Q: A cysteine lies on one of the target's strands, right where the binder pairs with it. The target is a PqqD family protein from Sphingomonas, possibly a single domain of it, and the binder is a 63-residue minibinder.

Target: MPAAMASIRYVRAKELLEAKLGDELVALDVEGGHCFGFNAVAADIWQLLDRPIAFDALHHALTGQYEVDADECRAELRSCLADLEAQGLVRIVSGDG

Starting binder: PKRRGPPPGFSIVMTRLSPERLERIKRLLREGSPELRRALQELAREYREYFRAIRRGRRRRAA

Predicted starting complex, target first:
Amino acid sequence: MPAAMASIRYVRAKELLEAKLGDELVALDVEGGHCFGFNAVAADIWQLLDRPIAFDALHHALTGQYEVDADECRAELRSCLADLEAQGLVRIVSGDG
Amino acid sequence: PKRRGPPPGFSIVMTRLSPERLERIKRLLREGSPELRRALQELAREYREYFRAIRRGRRRRAA
Repeated sequence: MPAAMASIRYVRAKELLEAKLGDELVALDVEGGHCFGFNAVAADIWQLLDRPIAFDALHHALTGQYEVDADECRAELRSCLADLEAQGLVRIVSGDG
Repeated sequence: PKRRGPPPGFSIVMTRLSPERLERIKRLLREGSPELRRALQELAREYREYFRAIRRGRRRRAA
């Protein structure tokens, strides 16, 4: 399949009860019984996941907003998304838009 | 304008809600209670302090 992985997008898989506290976010998964704390950068990621978004677009948005090493950002973002996916908070979708 | 990332990379910390807090939130949701937003903000402030303490502990003078 051509570019299937390049067209992979991430989007929130659950609706959480959110409370913004300054730049940080606390969000509750009522169905799962968990509470999540997002630091400022993680909260920005969660905001971006409101609509389907590709990994490279997430990475570009973050390196444009923060002074962070591009390779370190990529590795951390990949790990973060994998963790969120494993917890059922993020799902992968294929799509053109 | 750019900012440094606050920790090395992204930080999402998770913990379980206590059964009492979870049941309170579930009830407020079912009832469409106007107290839900306030209860959520109060609970969020408590967990934010918990999460900040976890991050502070990880900072053990490594820098």

What kind of evidence is there?

A: Every structure and binding outcome here is computed, with no measurement behind it. Each trial is compared with the parent sequence, the best design so far.

Q: The first trial changes the binder's Met14 to Pro. This strand residue rests against the target's His34 and Phe36. What happens?

A: Predicted affinity falls. Proline keeps Phe36 and reaches the target's Gln87, but loses His34. Its ring restricts the backbone, which probably suits a paired strand poorly.

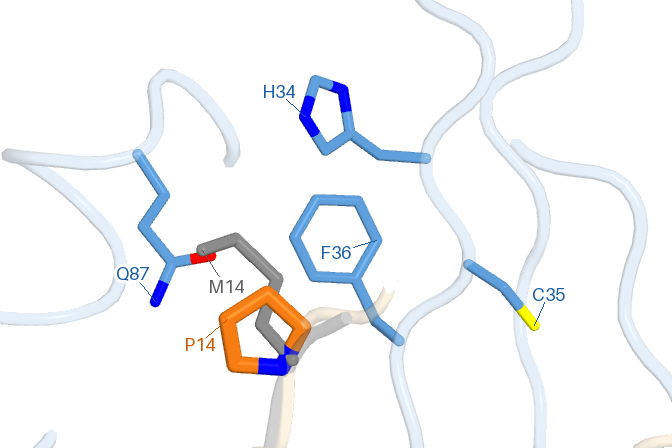
Met14 to Pro near His34, Phe36 and Gln87, with the old side chain gray, the new one orange and target residues blue. Each close-up shows one of several predicted models, with close polar atoms joined by dashes; a bond that most other predictions lack is treated as absent in the text.

Q: What about Pro1 to Arg, at the binder's tip, which has no lasting target contact?

A: Predicted affinity stays about level. Arginine finds no steady partner either.

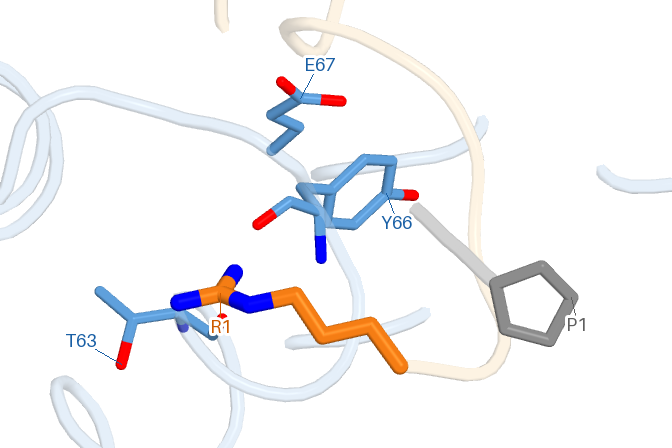
Pro1 to Arg near the target's Thr63, Tyr66 and Glu67, with the old binder laid onto the new pose.

Q: Arg55, in the binder's second helix, forms a salt bridge with the target's Glu24. And Arg55 to Glu?

A: There is little change in predicted affinity. The bridge disappears and nothing replaces it, suggesting that this charge pair contributes little.

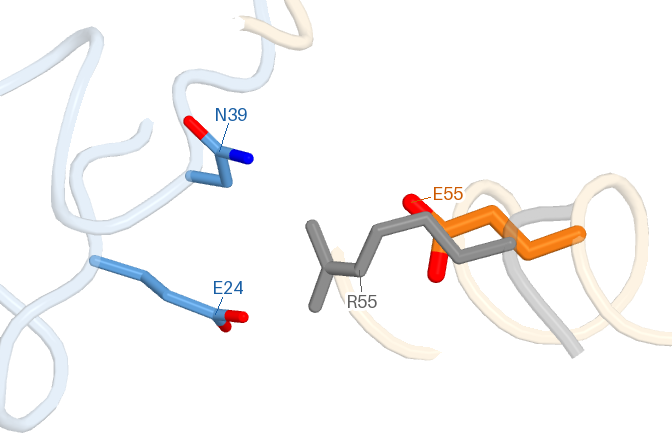
Arg55 to Glu, with the target's Glu24 and Asn39.

Q: On the same helix, Ala44 sits against the target's Leu21 and Val26. How does Ala44 to Arg fare?

A: Predicted affinity falls sharply, and the binder can no longer be placed with confidence. A long, charged side chain probably cannot fit against this hydrophobic patch.

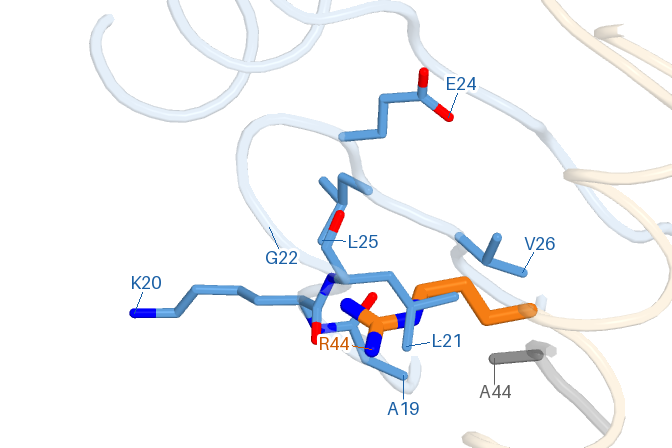
Ala44 to Arg near the target's Leu21 and Val26, with the variant laid onto the earlier design's pose.

Q: Lys2, in the binder's opening loop, just grazes the target's Gln65. Does Lys2 to Arg matter?

A: Predicted affinity hardly moves. Arginine keeps the charge but makes no consistent contact.

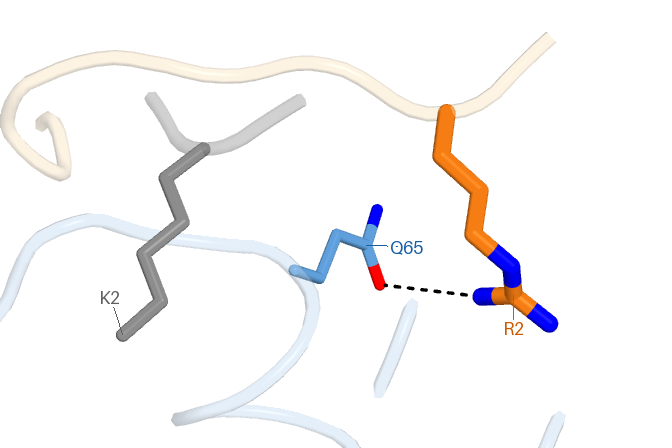
Lys2 to Arg near the target's Gln65, with the old binder laid onto the new pose.

Q: Just past the binder's strand, Leu17 nestles against the target's Leu28, Gly33, His34 and Cys35, with a backbone hydrogen bond to Gly33. What does Leu17 to Arg do?

A: It brings a large fall in predicted affinity. Arginine holds none of those contacts. Despite some new contacts elsewhere, the binder's Leu22 and Leu29 also lose the target's Val30, and its Leu40 loses the target's Leu28. The charge likely disrupts a shared hydrophobic cluster.

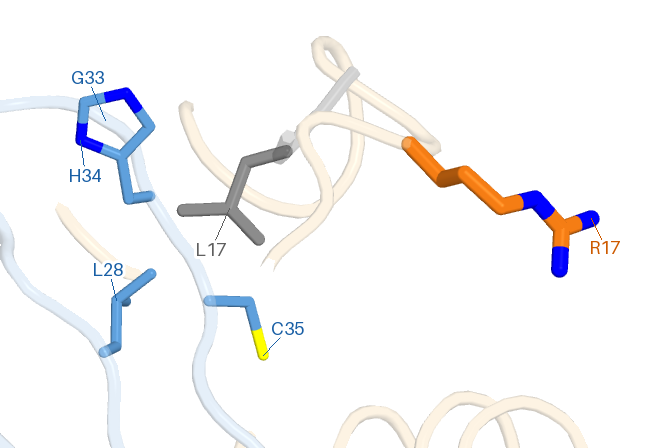
Leu17 to Arg, with the target's Leu28, Gly33, His34 and Cys35.

Q: Back at the binder's Lys2, with its faint touch on the target's Gln65, what about Lys2 to Asn?

A: Predicted affinity is essentially unchanged. Asparagine has no stable contact, so the charge here seems dispensable.

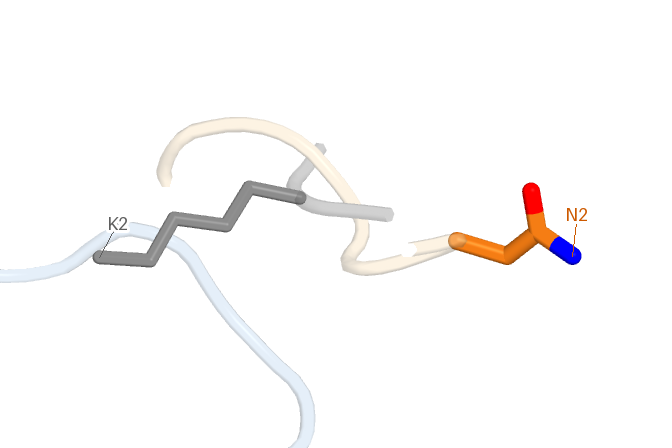
Lys2 to Asn, with the old binder laid onto the new pose and no target residue close enough to draw.

Q: Suppose the binder's Leu17, lying against the target's Leu28 and Gly33 through Cys35, becomes Phe?

A: Predicted affinity falls. Phenylalanine keeps the backbone bond and most of the packing, but loses Cys35. Shape appears to matter as well as hydrophobicity, with leucine fitting better than a flat ring.

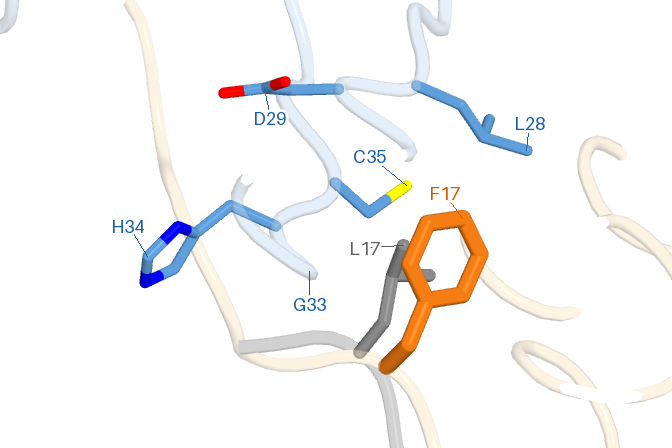
Leu17 to Phe, with the target's Leu28, Asp29, Gly33, His34 and Cys35.

Q: The binder's neighbouring strand residue, Arg16, only brushes the target's Gly33 and His34. What follows from Arg16 to Asn?

A: Predicted affinity holds steady. Asparagine brushes the same residues, so this side chain probably does little at the interface.

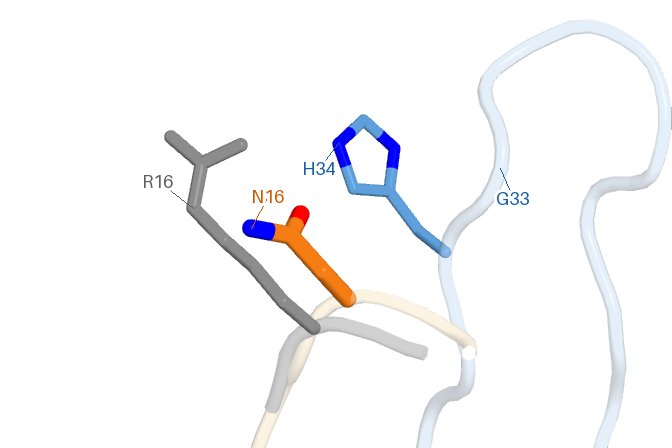
Arg16 to Asn beside the target's Gly33 and His34.

Q: And Ala44 to Val, where the binder's helix meets the target's Leu21 and Val26?

A: Predicted affinity falls steeply. Valine touches the same residues, so the contacts alone do not explain it. Taken with the arginine result, it suggests there is room only for a very small side chain.

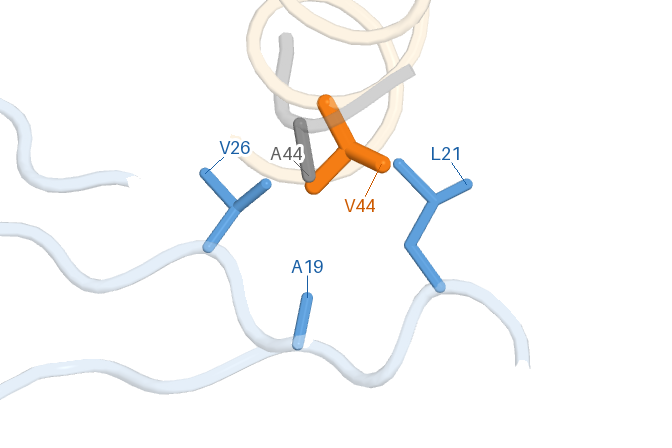
Ala44 to Val, with the target's Ala19, Leu21 and Val26.

Q: Gln41, a turn earlier on that helix, has no regular target contact. What comes of Gln41 to Met?

A: Predicted affinity rises, and this becomes the parent sequence. Methionine settles against the target's Ala19, plausibly extending the helix's hydrophobic footprint. Farther away, the binder's Arg3 gains contact with the target's Gly64 and its Arg4 forms a salt bridge with the target's Asp44, which may contribute.

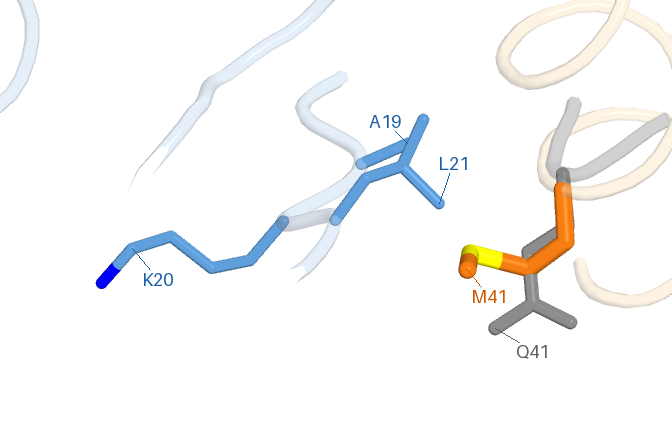
Gln41 to Met, with the target's Ala19, Lys20 and Leu21.

Q: With Met41 in place, what about Arg16 to Glu, reversing the binder's charge where it skims the target's Gly33 and His34?

A: Predicted affinity remains much the same. Glutamate makes the same slight contacts. The binder's Arg3 loses its hold on the target's Thr63, Tyr66 and Glu67, at no evident cost.

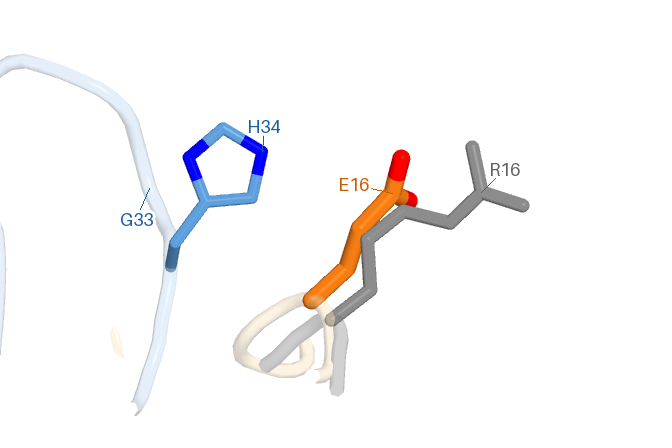
Arg16 to Glu beside the target's Gly33 and His34.

Q: Tyr47, on the binder's second helix, leans on the target's Cys35. How does Tyr47 to Met compare?

A: The two are about even in predicted affinity. Methionine still reaches Cys35, so an aromatic ring seems unnecessary, although the binder's Leu17 loses its packing against the target's Gly33, His34 and Cys35.

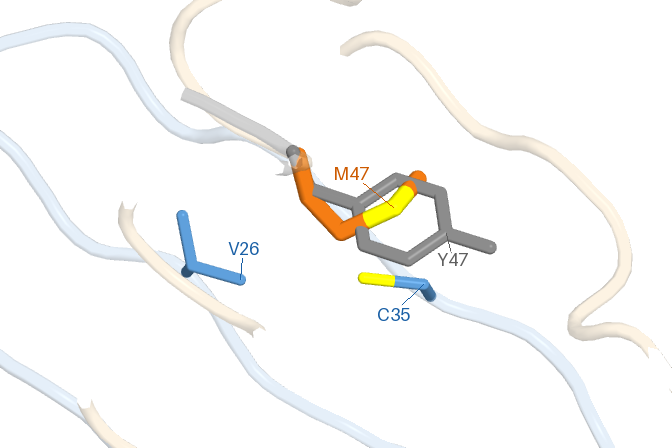
Tyr47 to Met, with the target's Val26 and Cys35.

Q: Pro7, in the binder's opening loop, touches the target's Val41, Tyr66 and Val68. What about Pro7 to Phe?

A: Predicted affinity rises, so Phe7 joins Met41 in the parent sequence. Phenylalanine keeps those contacts, adds the target's Glu76 and forms a backbone hydrogen bond with its Glu67. The binder's Gly5 also bonds to Glu67, and its Pro8 and Phe10 gain packing, while Arg3 loses contacts. The larger ring probably covers this patch better, and replacing proline provides a backbone NH that can donate a hydrogen bond.

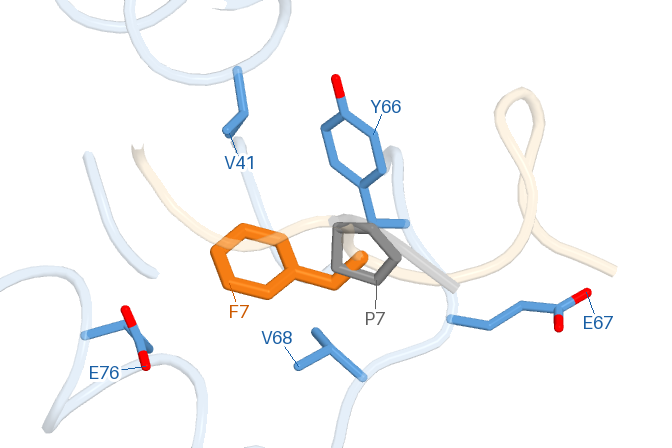
Pro7 to Phe, with the target's Val41, Tyr66, Glu67, Val68 and Glu76.

Q: The binder's Phe51 covers the target's Cys35, Phe36 and Gly37 from the second helix. And Phe51 to Leu?

A: No real shift appears in predicted affinity. Leucine trades Cys35 for the target's Val26 and keeps the rest, apparently an even exchange.

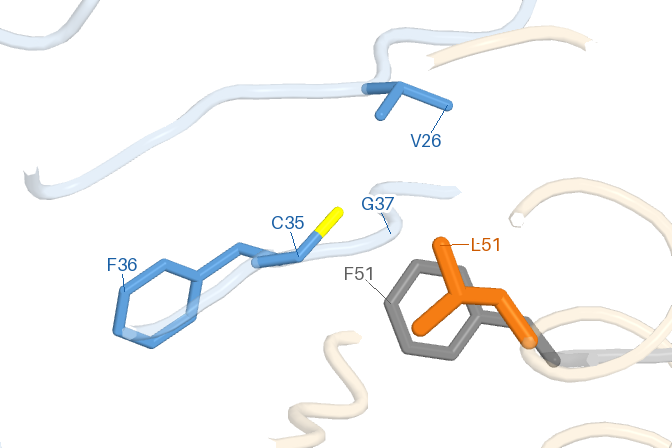
Phe51 to Leu, with the target's Val26, Cys35, Phe36 and Gly37.

Q: What if the binder's Tyr47, still against the target's Cys35, becomes Ile?

A: Predicted affinity falls. Isoleucine touches Cys35 and the target's Val26, but the binder's Leu17 and Leu40 lose some packing. Leu17 also loses contacts with methionine here, so that is an incomplete explanation. Branching close to the backbone may fit poorly.

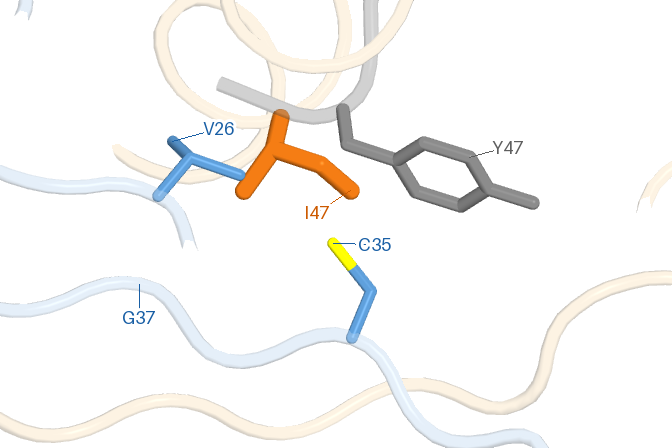
Tyr47 to Ile, with the target's Val26, Cys35 and Gly37.

Q: Pro6, in the binder's opening loop, lightly touches the target's Tyr66 and Glu67. What does Pro6 to Ile bring?

A: Predicted affinity is about the same. Isoleucine stays just as peripheral, so its hydrophobic bulk probably goes unused.

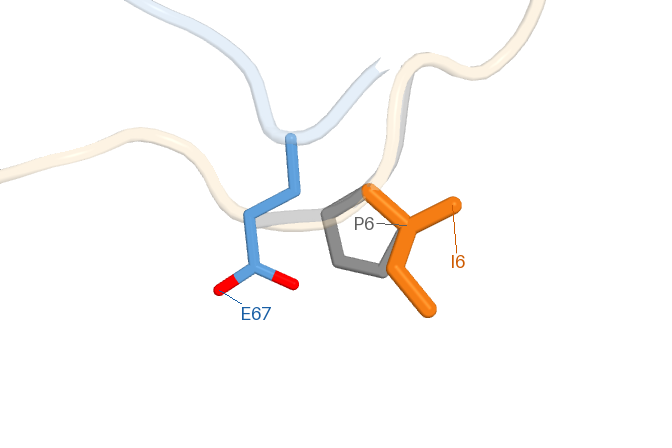
Pro6 to Ile near the target's Glu67.

Q: And Tyr47 to Asn, at the binder's contact with the target's Cys35?

A: Predicted affinity falls. Asparagine has no lasting target contact, and the binder's Leu17, Arg37 and Leu40 also lose interactions. It is probably too short and polar to cover the cysteine.

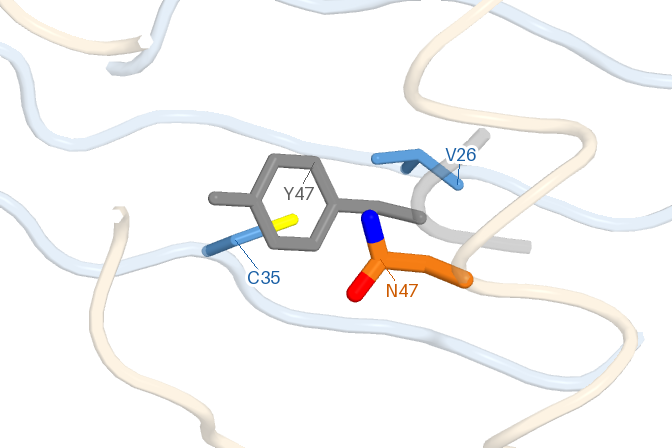
Tyr47 to Asn, with the target's Val26 and Cys35.

Q: Which design is best overall?

A: The one carrying Gln41 to Met and Pro7 to Phe. Its predicted affinity is far above the start, and its modelled interface is confident.

Final binder: PKRRGPFPGFSIVMTRLSPERLERIKRLLREGSPELRRALMELAREYREYFRAIRRGRRRRAA

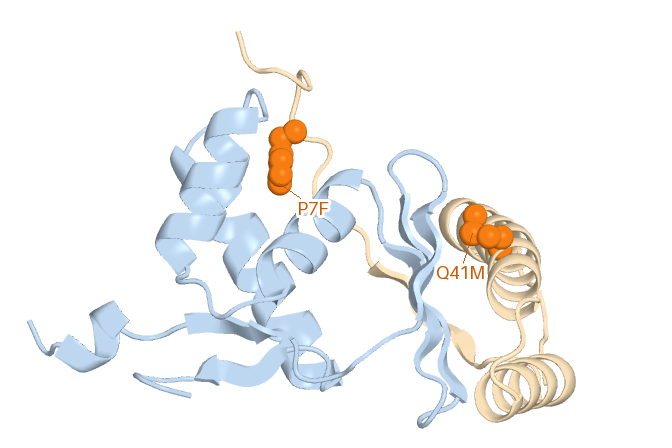
The final complex, with the target pale blue, the binder pale orange and the changed side chains as orange spheres.

Q: What does this target want from a binder?

A: The predictions favor hydrophobic packing around a paired strand. The binder's Ser11, Val13, Thr15 and Leu17 make backbone bonds to the target's Asn39, Gly37, Cys35 and Gly33. Its Phe10 and Ile12 pack against the target's helices, though neither is varied here.

On the binder, the predictions favor phenylalanine at 7, leucine at 17, methionine at 41 and a small alanine at 44. Position 47 accepts tyrosine or methionine, and 51 phenylalanine or leucine. Positions 1, 2, 6, 16 and 55 tolerate the edits tried. The choices to avoid are proline at 14, arginine or phenylalanine at 17, isoleucine or asparagine at 47, and added bulk at 44.